# Changing a nanobody against a Curtobacterium metalloprotease

The target is a metalloprotease from an unclassified Curtobacterium, possibly a single domain of it: MQILVRRSGGFAGLTRGWRIDTDADPDGWSDLVDAVPRAARQPQAPVPDDYVWTITVASTTVRVPGRALDGPLAALVERVRTEGEPD

The starting nanobody, numbered sequentially like the target: QVQLVESGGGLVQAGGSLRLSCAASGFTFDSALMGWYRQAPGKEREFVAAIRLSDGTTYYADSVKGRFTISRDNAKNTVYLQMNSLKPEDTAVYYCAVALERRYPIDGYYIYWGQGTQVTVSS

This is the structural model for those sequences.
Amino acid sequence: MQILVRRSGGFAGLTRGWRIDTDADPDGWSDLVDAVPRAARQPQAPVPDDYVWTITVASTTVRVPGRALDGPLAALVERVRTEGEPD
Amino acid sequence: QVQLVESGGGLVQAGGSLRLSCAASGFTFDSALMGWYRQAPGKEREFVAAIRLSDGTTYYADSVKGRFTISRDNAKNTVYLQMNSLKPEDTAVYYCAVALERRYPIDGYYIYWGQGTQVTVSS
Repeated sequence: MQILVRRSGGFAGLTRGWRIDTDADPDGWSDLVDAVPRAARQPQAPVPDDYVWTITVASTTVRVPGRALDGPLAALVERVRTEGEPD
Repeated sequence: QVQLVESGGGLVQAGGSLRLSCAASGFTFDSALMGWYRQAPGKEREFVAAIRLSDGTTYYADSVKGRFTISRDNAKNTVYLQMNSLKPEDTAVYYCAVALERRYPIDGYYIYWGQGTQVTVSS
């Protein structure tokens, strides 16, 4: 399963992305990836003057301002950036 | 405290030029990203140009690329926006801005704004 993380917007409109395939540790990702459907059911208002984080797992995409990333979503993003690769 | 003071705005004919200045204080100048946004009446504030003060890397909105040049003078804690080939659609209040890094809860920034300077380009 592929996870895509993108950081966009912000000052100057810079975009960066990361990706990972979870096939090497599918059970180790399950709790983190479950945060994405839960976040999709709780949409966040746009926040001016912050990065917007776009997280895609399978067919589910959520867009969250950086100030509004909760613990599980922030942990997912950080793990994708640490263990994954630039996209 | 962060202070940003813009100057250099005014009225100019289409095809003309203006140079904006933004004097900055209250932060470590060489670690920031500084630049310009503009807001025309009835529109949202939009990005114009930015410069990373540590290395001079520049960024431009597509609408101004090739016509505007952002620069810095670190000795004077000042950034400049040279605006050439001005068009009536460049008419706006131009805001100097600085982005200082935020590390928690995740990578981000704190943004601070100047009071703005009016640029009016007549046809």

All structures and effects on binding described here are computed predictions, not laboratory measurements.

## Leu33Thr/Ile106Asn

Should Leu33Thr/Ile106Asn be adopted, the target is predicted to be held more weakly. In the starting binder, Leu33 in CDR1 rests against target Phe11, while Ile106 in CDR3 sits among target Trp53, Gly66, Leu69 and Val77. The variant cannot be placed reliably on the target. Polar replacements probably suit these greasy surfaces poorly, though either change could be responsible. The start remains the running best.

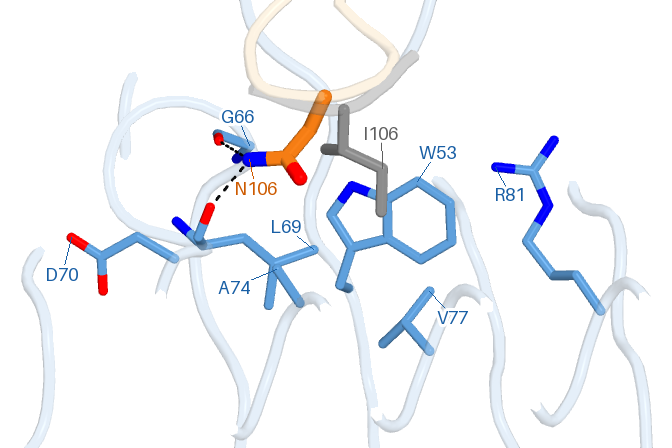
Ile106Asn, with the old side chain in gray, the new in orange, and target residues including Trp53, Leu69 and Val77 in blue. Dashes in these pictures mark polar contacts in a single prediction; a bond that most other predictions lack is treated as absent in the text.

## Gly108Ser

In predicted binding, the Gly108Ser variant is impaired, and it is set aside. Gly108 in the binder's CDR3 only grazes target Asp50 and Tyr51, and serine yields no dependable complex, so the contacts do not explain the loss.

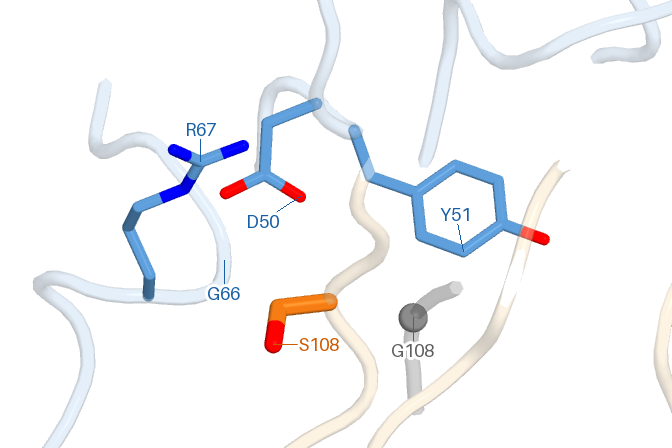
Gly108Ser with target Asp50, Tyr51, Gly66 and Arg67.

## Ala99Gly/Glu101Gly

Ala99Gly/Glu101Gly makes the nanobody bind worse in the prediction. In its CDR3, Ala99 touches target Phe11, whereas Glu101 has no consistent partner. The new contacts are uncertain, but glycines remove the methyl group beside Phe11 and may also loosen the loop. Neither change is kept.

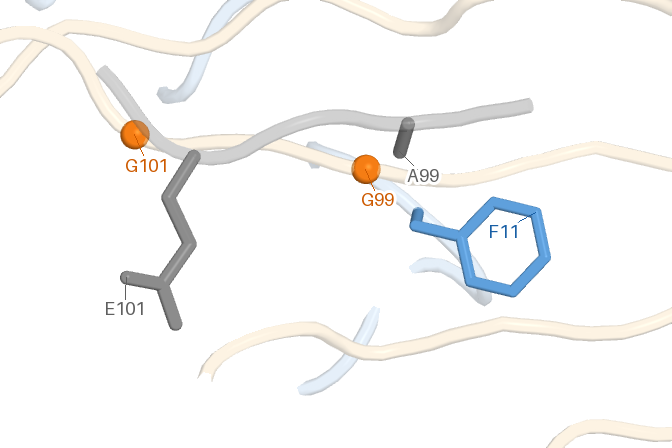
Ala99Gly/Glu101Gly with target Phe11.

## Tyr109Lys

Should Tyr109Lys be adopted, a weaker hold on the target is expected. Tyr109 in the binder's CDR3 lies against target Gly10, Phe11, Asp49, Asp50 and Tyr51. It hydrogen-bonds to the backbones of Phe11, Asp49 and Asp50, and its own backbone bonds to target Arg67. Lysine, which gives no reliable placement, probably cannot reproduce this network with its flexible chain and charged tip. Tyrosine stays.

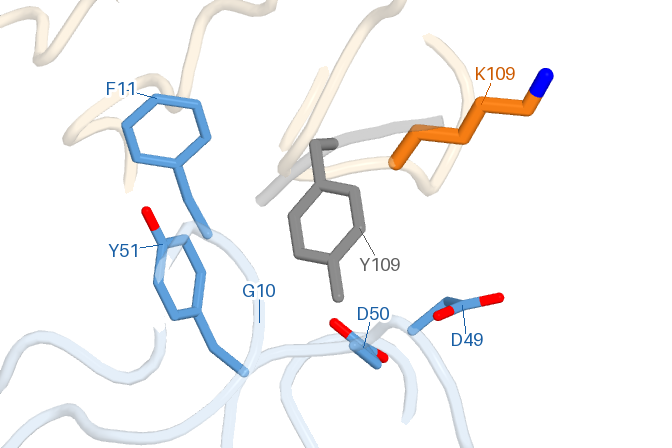
Tyr109Lys with target Gly10, Phe11, Asp49, Asp50 and Tyr51.

## Gly35Ala

The Gly35Ala variant has impaired computed binding and is not carried forward. Gly35 in the binder's CDR1 makes only glancing contact with target Phe11. Alanine adds just a methyl group, and without a trustworthy complex the reason for its cost in this design is unclear.

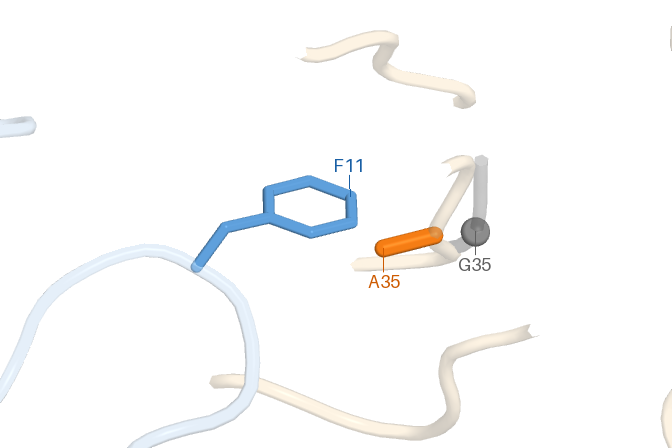
Gly35Ala laid onto the earlier design's pose, beside target Phe11.

## Tyr109Val

Tyr109Val makes the modelled nanobody bind worse, with no settled position on the target. Valine is short and its side chain cannot form hydrogen bonds, so it presumably loses tyrosine's links to the target backbone at Phe11, Asp49 and Asp50. The running best is unchanged.

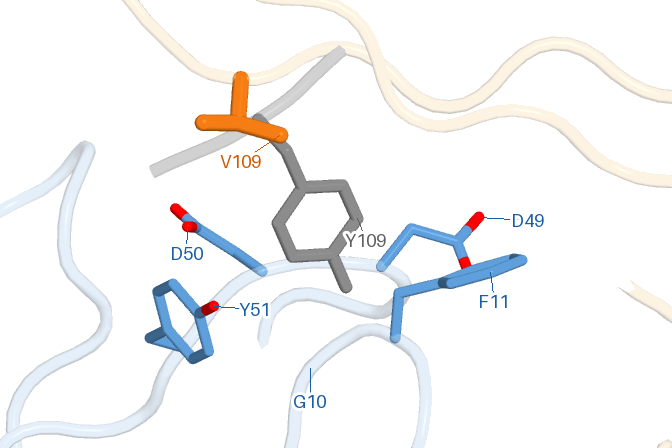
Tyr109Val laid onto the earlier design's pose, near target Phe11, Asp49, Asp50 and Tyr51.

## Ile106Arg/Asp107Pro

With Ile106Arg/Asp107Pro, the target is predicted to be held more weakly. Binder Ile106 occupies a hydrophobic patch, while its neighbor Asp107 leans on target Trp53 and forms salt bridges with target Arg7 and Arg81. The new arrangement is unresolved. Arginine brings charge to the patch, and proline removes the acid and constrains the backbone. Either could hurt, and both are dropped.

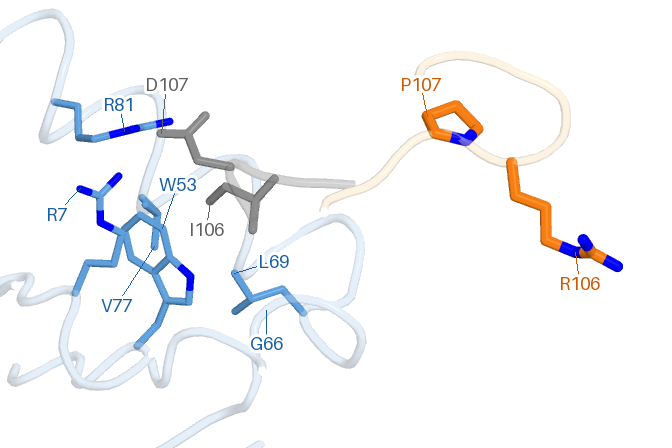
Ile106Arg/Asp107Pro laid onto the earlier design's pose, near target Arg7, Trp53, Val77 and Arg81.

## Leu33Val

As for binding, the Leu33Val variant is predicted to be impaired, and its contacts cannot be assigned. Valine is hydrophobic like leucine but one carbon shorter, which suggests that meeting target Phe11 takes reach as well as greasiness. The starting design is still the running best.

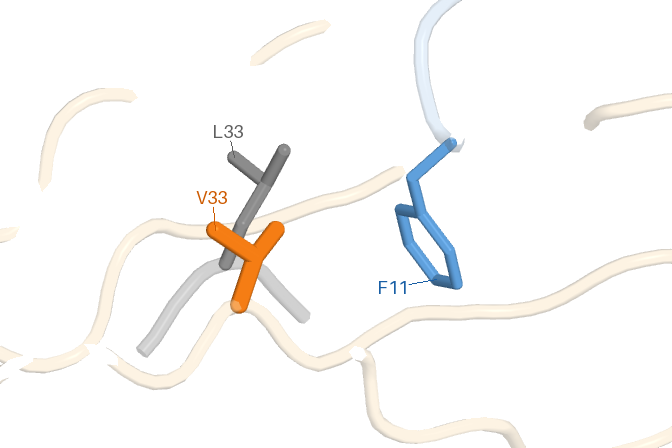
Leu33Val beside target Phe11.

## Leu33Met/Ile106Phe/Tyr109Gln

Leu33Met/Ile106Phe/Tyr109Gln makes the nanobody bind better in the prediction, and this variant becomes the running best. Met33 keeps the contact with target Phe11. Phe106 still meets target Trp53, Leu69 and Val77, trading Gly66 for Ala74 and Arg81. Gln109 covers less of the target than tyrosine, but hydrogen-bonds to Tyr51 and the Phe11 backbone, while its own backbone bonds to Asp50 and Arg67. Its amide can both donate and accept hydrogen bonds, which may set it apart from lysine and valine.

Elsewhere, binder Tyr37 gains a hydrogen bond to the backbone of target Ala12, and binder Asp107 gains a backbone hydrogen bond to target Trp53 but loses its salt bridge with Arg7. No single change can be credited with the gain.

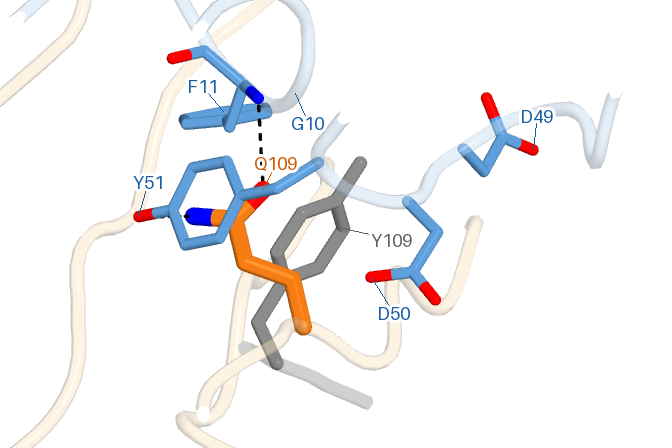
Tyr109Gln with target Gly10, Phe11, Asp49, Asp50 and Tyr51.

## Gly35Phe/Arg102Asn/Pro105Leu

Should Gly35Phe/Arg102Asn/Pro105Leu be adopted, the target is expected to be held far more weakly. Binder Arg102 forms a salt bridge with target Asp50 and a hydrogen bond to the Gly66 backbone. Both it and binder Pro105 touch target Arg67, although this brings like charges close. No credible complex emerges for the variant, perhaps because phenylalanine crowds target Phe11 or because CDR3 loses its shape. All three changes are discarded.

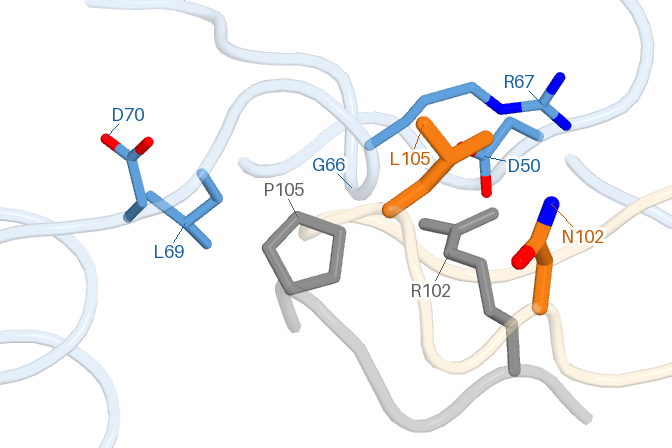
Arg102Asn/Pro105Leu laid onto the earlier design's pose, near target Asp50, Gly66 and Arg67.

## Gly35Ala/Gly108Val

In computed binding, the Gly35Ala/Gly108Val variant is improved, and it takes over as the running best. Where the glycines hardly reached the target, Ala35 now presses against Phe11, and Val108 against Gly66 and Arg67. Binder Tyr59 gains contact with target Ala12, binder Glu101 meets target Tyr51, and binder Arg103 approaches the like-charged target Arg81. Binder Tyr37 loses its hydrogen bond to Ala12, and binder Arg102 loses both its Asp50 salt bridge and its closeness to Arg67.

Gly35Ala alone was unfavorable in the starting design, so either Val108 supplies the gain or the alanine behaves differently in this background.

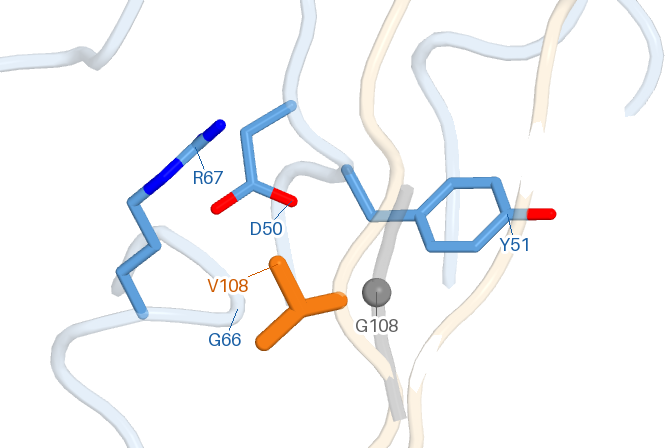
Gly108Val with target Asp50, Tyr51, Gly66 and Arg67.

## Val108Asp

Val108Asp makes the nanobody's predicted binding far worse and leaves its placement uncertain. Aspartate replaces valine's nonpolar contact with target Gly66 and Arg67. A nearby arginine might seem to invite an acid, but target Asp50 is also close, and repulsion or the cost of burying a charge may dominate. Valine stays.

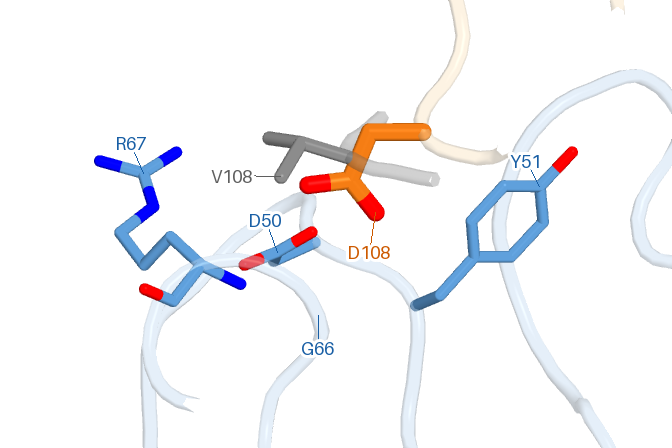
Val108Asp with target Asp50, Tyr51, Gly66 and Arg67.

## Tyr59Arg/Pro105Arg

With Tyr59Arg/Pro105Arg, the modelled hold on the target is far weaker. Tyr59 in the binder's CDR2 covers target Ala12 and Leu14, and binder Pro105 rests on target Arg67. The new contacts are unknown, but one arginine would face a nonpolar surface and the other a positive charge. Either mismatch could explain the loss, and neither change is kept.

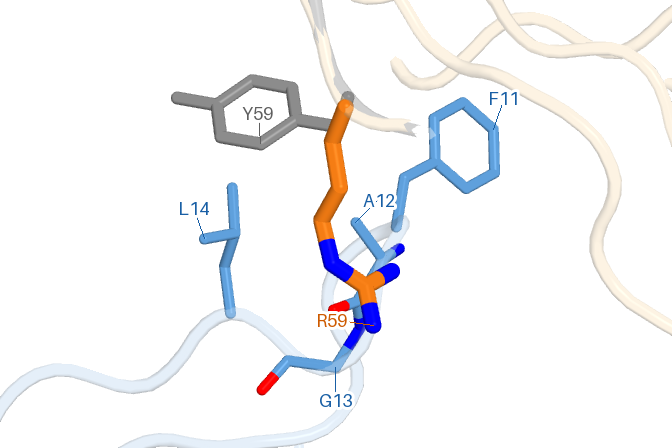
Tyr59Arg laid onto the earlier design's pose, near target Phe11, Ala12, Gly13 and Leu14.

## Ala97Leu/Phe106Tyr/Asp107Trp

The Ala97Leu/Phe106Tyr/Asp107Trp variant is severely impaired in predicted binding and is set aside. In the running best, Ala97 touches target Phe11, Phe106 fills the patch around target Trp53 and Val77, and Asp107 pairs with target Arg81 and, once again, Arg7. With no dependable complex, crowding by leucine, burial of tyrosine's hydroxyl and loss of the salt bridges all remain possible causes.

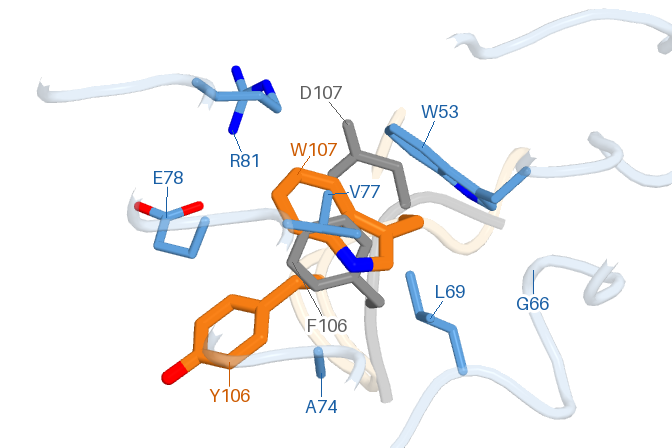
Phe106Tyr/Asp107Trp with target residues including Trp53, Leu69, Val77 and Arg81.

## Ala50Asp

Ala50Asp is predicted to make the nanobody bind far worse. Ala50 in the binder's CDR2 only brushes target Phe11, yet aspartate leaves no convincing bound arrangement. A charge beside that aromatic ring probably has to shed water without finding a partner, so even a marginal contact can restrict what fits. Alanine is retained.

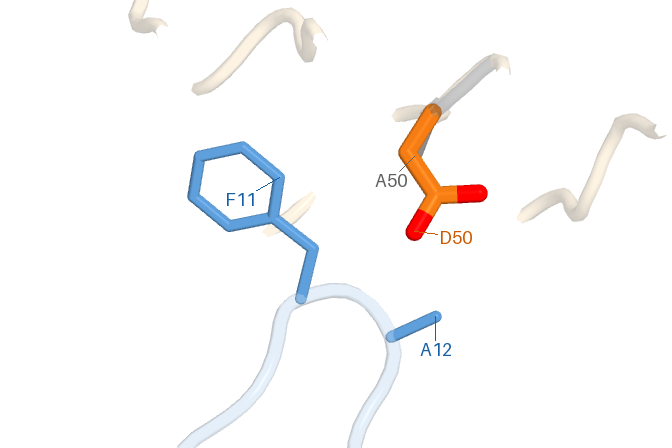
Binder Ala50Asp laid onto the earlier design's pose, beside target Phe11 and Ala12.

## Phe106Ile

Should Phe106Ile be adopted, the target is predicted to be held more tightly, and this variant becomes the running best. The restored isoleucine keeps target Trp53, Leu69 and Val77 while giving up phenylalanine's contacts with Ala74, Glu78 and Arg81. Fit at the center of the patch seems to matter more than breadth. The earlier triple change may therefore have succeeded despite its phenylalanine.

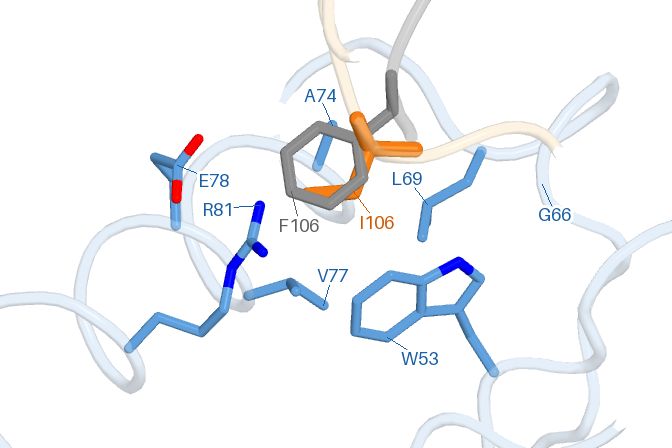
Phe106Ile with target residues including Trp53, Leu69, Val77 and Arg81.

## Val98Lys/Tyr110Ser

In modelled binding, the Val98Lys/Tyr110Ser variant is greatly impaired. In the binder's CDR3, Val98 skims target Phe11 and Tyr110 lies against target Arg67. The variant has no clear placement. Serine may be too small to support Arg67, or lysine may disturb the base of the loop. Both changes are dropped.

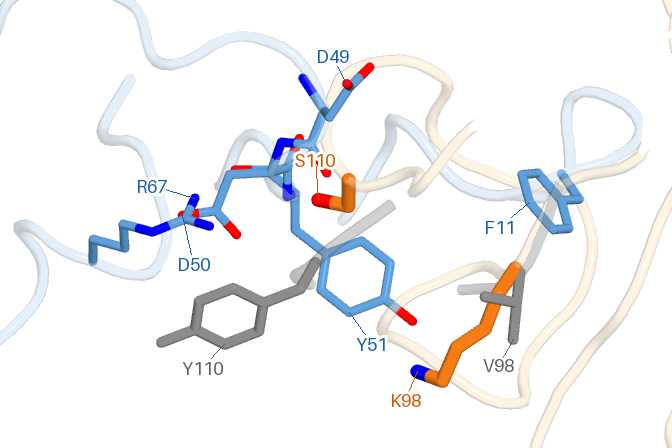
Val98Lys/Tyr110Ser laid onto the earlier design's pose, near target Phe11, Asp50 and Arg67.

## Met33Tyr

Met33Tyr makes the computed binding far worse. Binder Met33 now touches both Phe11 and Leu14 of the target, whereas tyrosine's contacts cannot be established. Its broad, rigid ring probably fits poorly in a space that accepts methionine or leucine. Methionine stays.

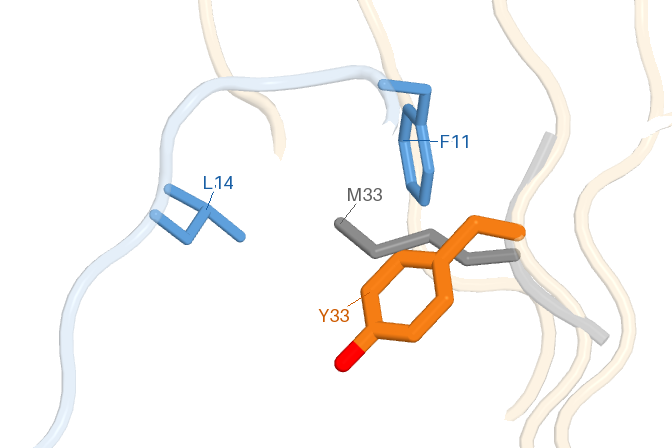
Met33Tyr beside target Phe11 and Leu14.

## Met33Gly/Asp107Asn

With Met33Gly/Asp107Asn, the target is expected to be held far more weakly, and no reliable complex results. Glycine removes the side chain that meets target Phe11 and Leu14. Asparagine keeps roughly the shape of Asp107, which lies against target Tyr51 and Trp53, but lacks the charge for salt bridges with target Arg7 and Arg81. The effects cannot be separated, and the running best stands.

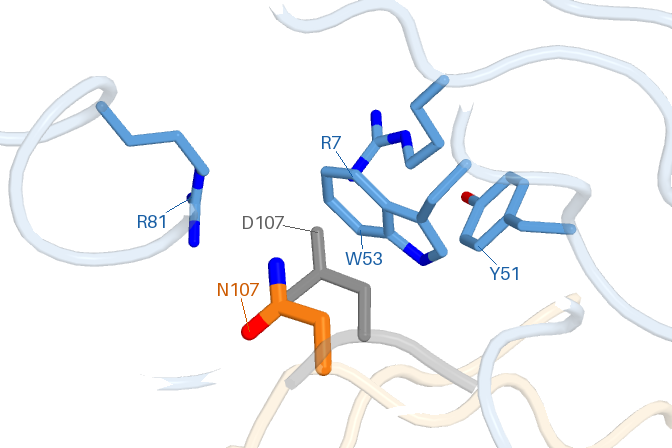
Asp107Asn with target Arg7, Tyr51, Trp53 and Arg81.

## Leu33Met/Gly35Ala/Gly108Val/Tyr109Gln

The best design overall carries Leu33Met/Gly35Ala/Gly108Val/Tyr109Gln. It is predicted to bind far better than the start, with moderate confidence in its modelled interface.

Its sequence: QVQLVESGGGLVQAGGSLRLSCAASGFTFDSAMMAWYRQAPGKEREFVAAIRLSDGTTYYADSVKGRFTISRDNAKNTVYLQMNSLKPEDTAVYYCAVALERRYPIDVQYIYWGQGTQVTVSS

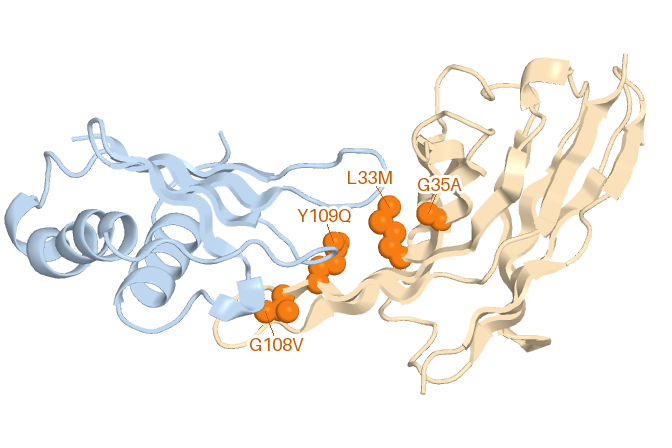
The whole final complex, with the target pale blue, the binder pale orange and the side chains that differ from the start as orange spheres.

## What this target wants from a binder

The predictions favor a snug, largely nonpolar cradle for target Phe11, built from binder Met33, Ala35, Tyr37, Ala97, Ala99 and Ile111. Alongside it, binder Phe47 and Tyr59 cover target Ala12, and Tyr59 also reaches Leu14. Binder position 33 does best with a long, nonaromatic hydrophobic side chain, while positions 35, 50 and 97 appear to need small, uncharged ones.

In CDR3, they favor isoleucine at 106 against target Trp53, Leu69 and Val77, aspartate at 107 facing target Arg7 and Arg81, and valine at 108 with tyrosine at 110 against target Arg67. Position 109 suits a neutral hydrogen-bonding side chain with some reach: in the final design, glutamine bonds to the target backbone at Gly9 and Asp49. Binder Glu101 adds polar links to target Arg7 and Tyr51, and binder Trp113 hydrogen-bonds to target Asp49.

The clearest things to avoid, each tested alone, are valine or tyrosine at binder position 33, aspartate at 50, serine or aspartate at 108, and lysine or valine at 109. Combined changes also argue, less directly, against polar residues at 106, loss of the acid at 107 and arginines at 59 and 105. The predictions support alanine at 35 only in company with the other retained changes.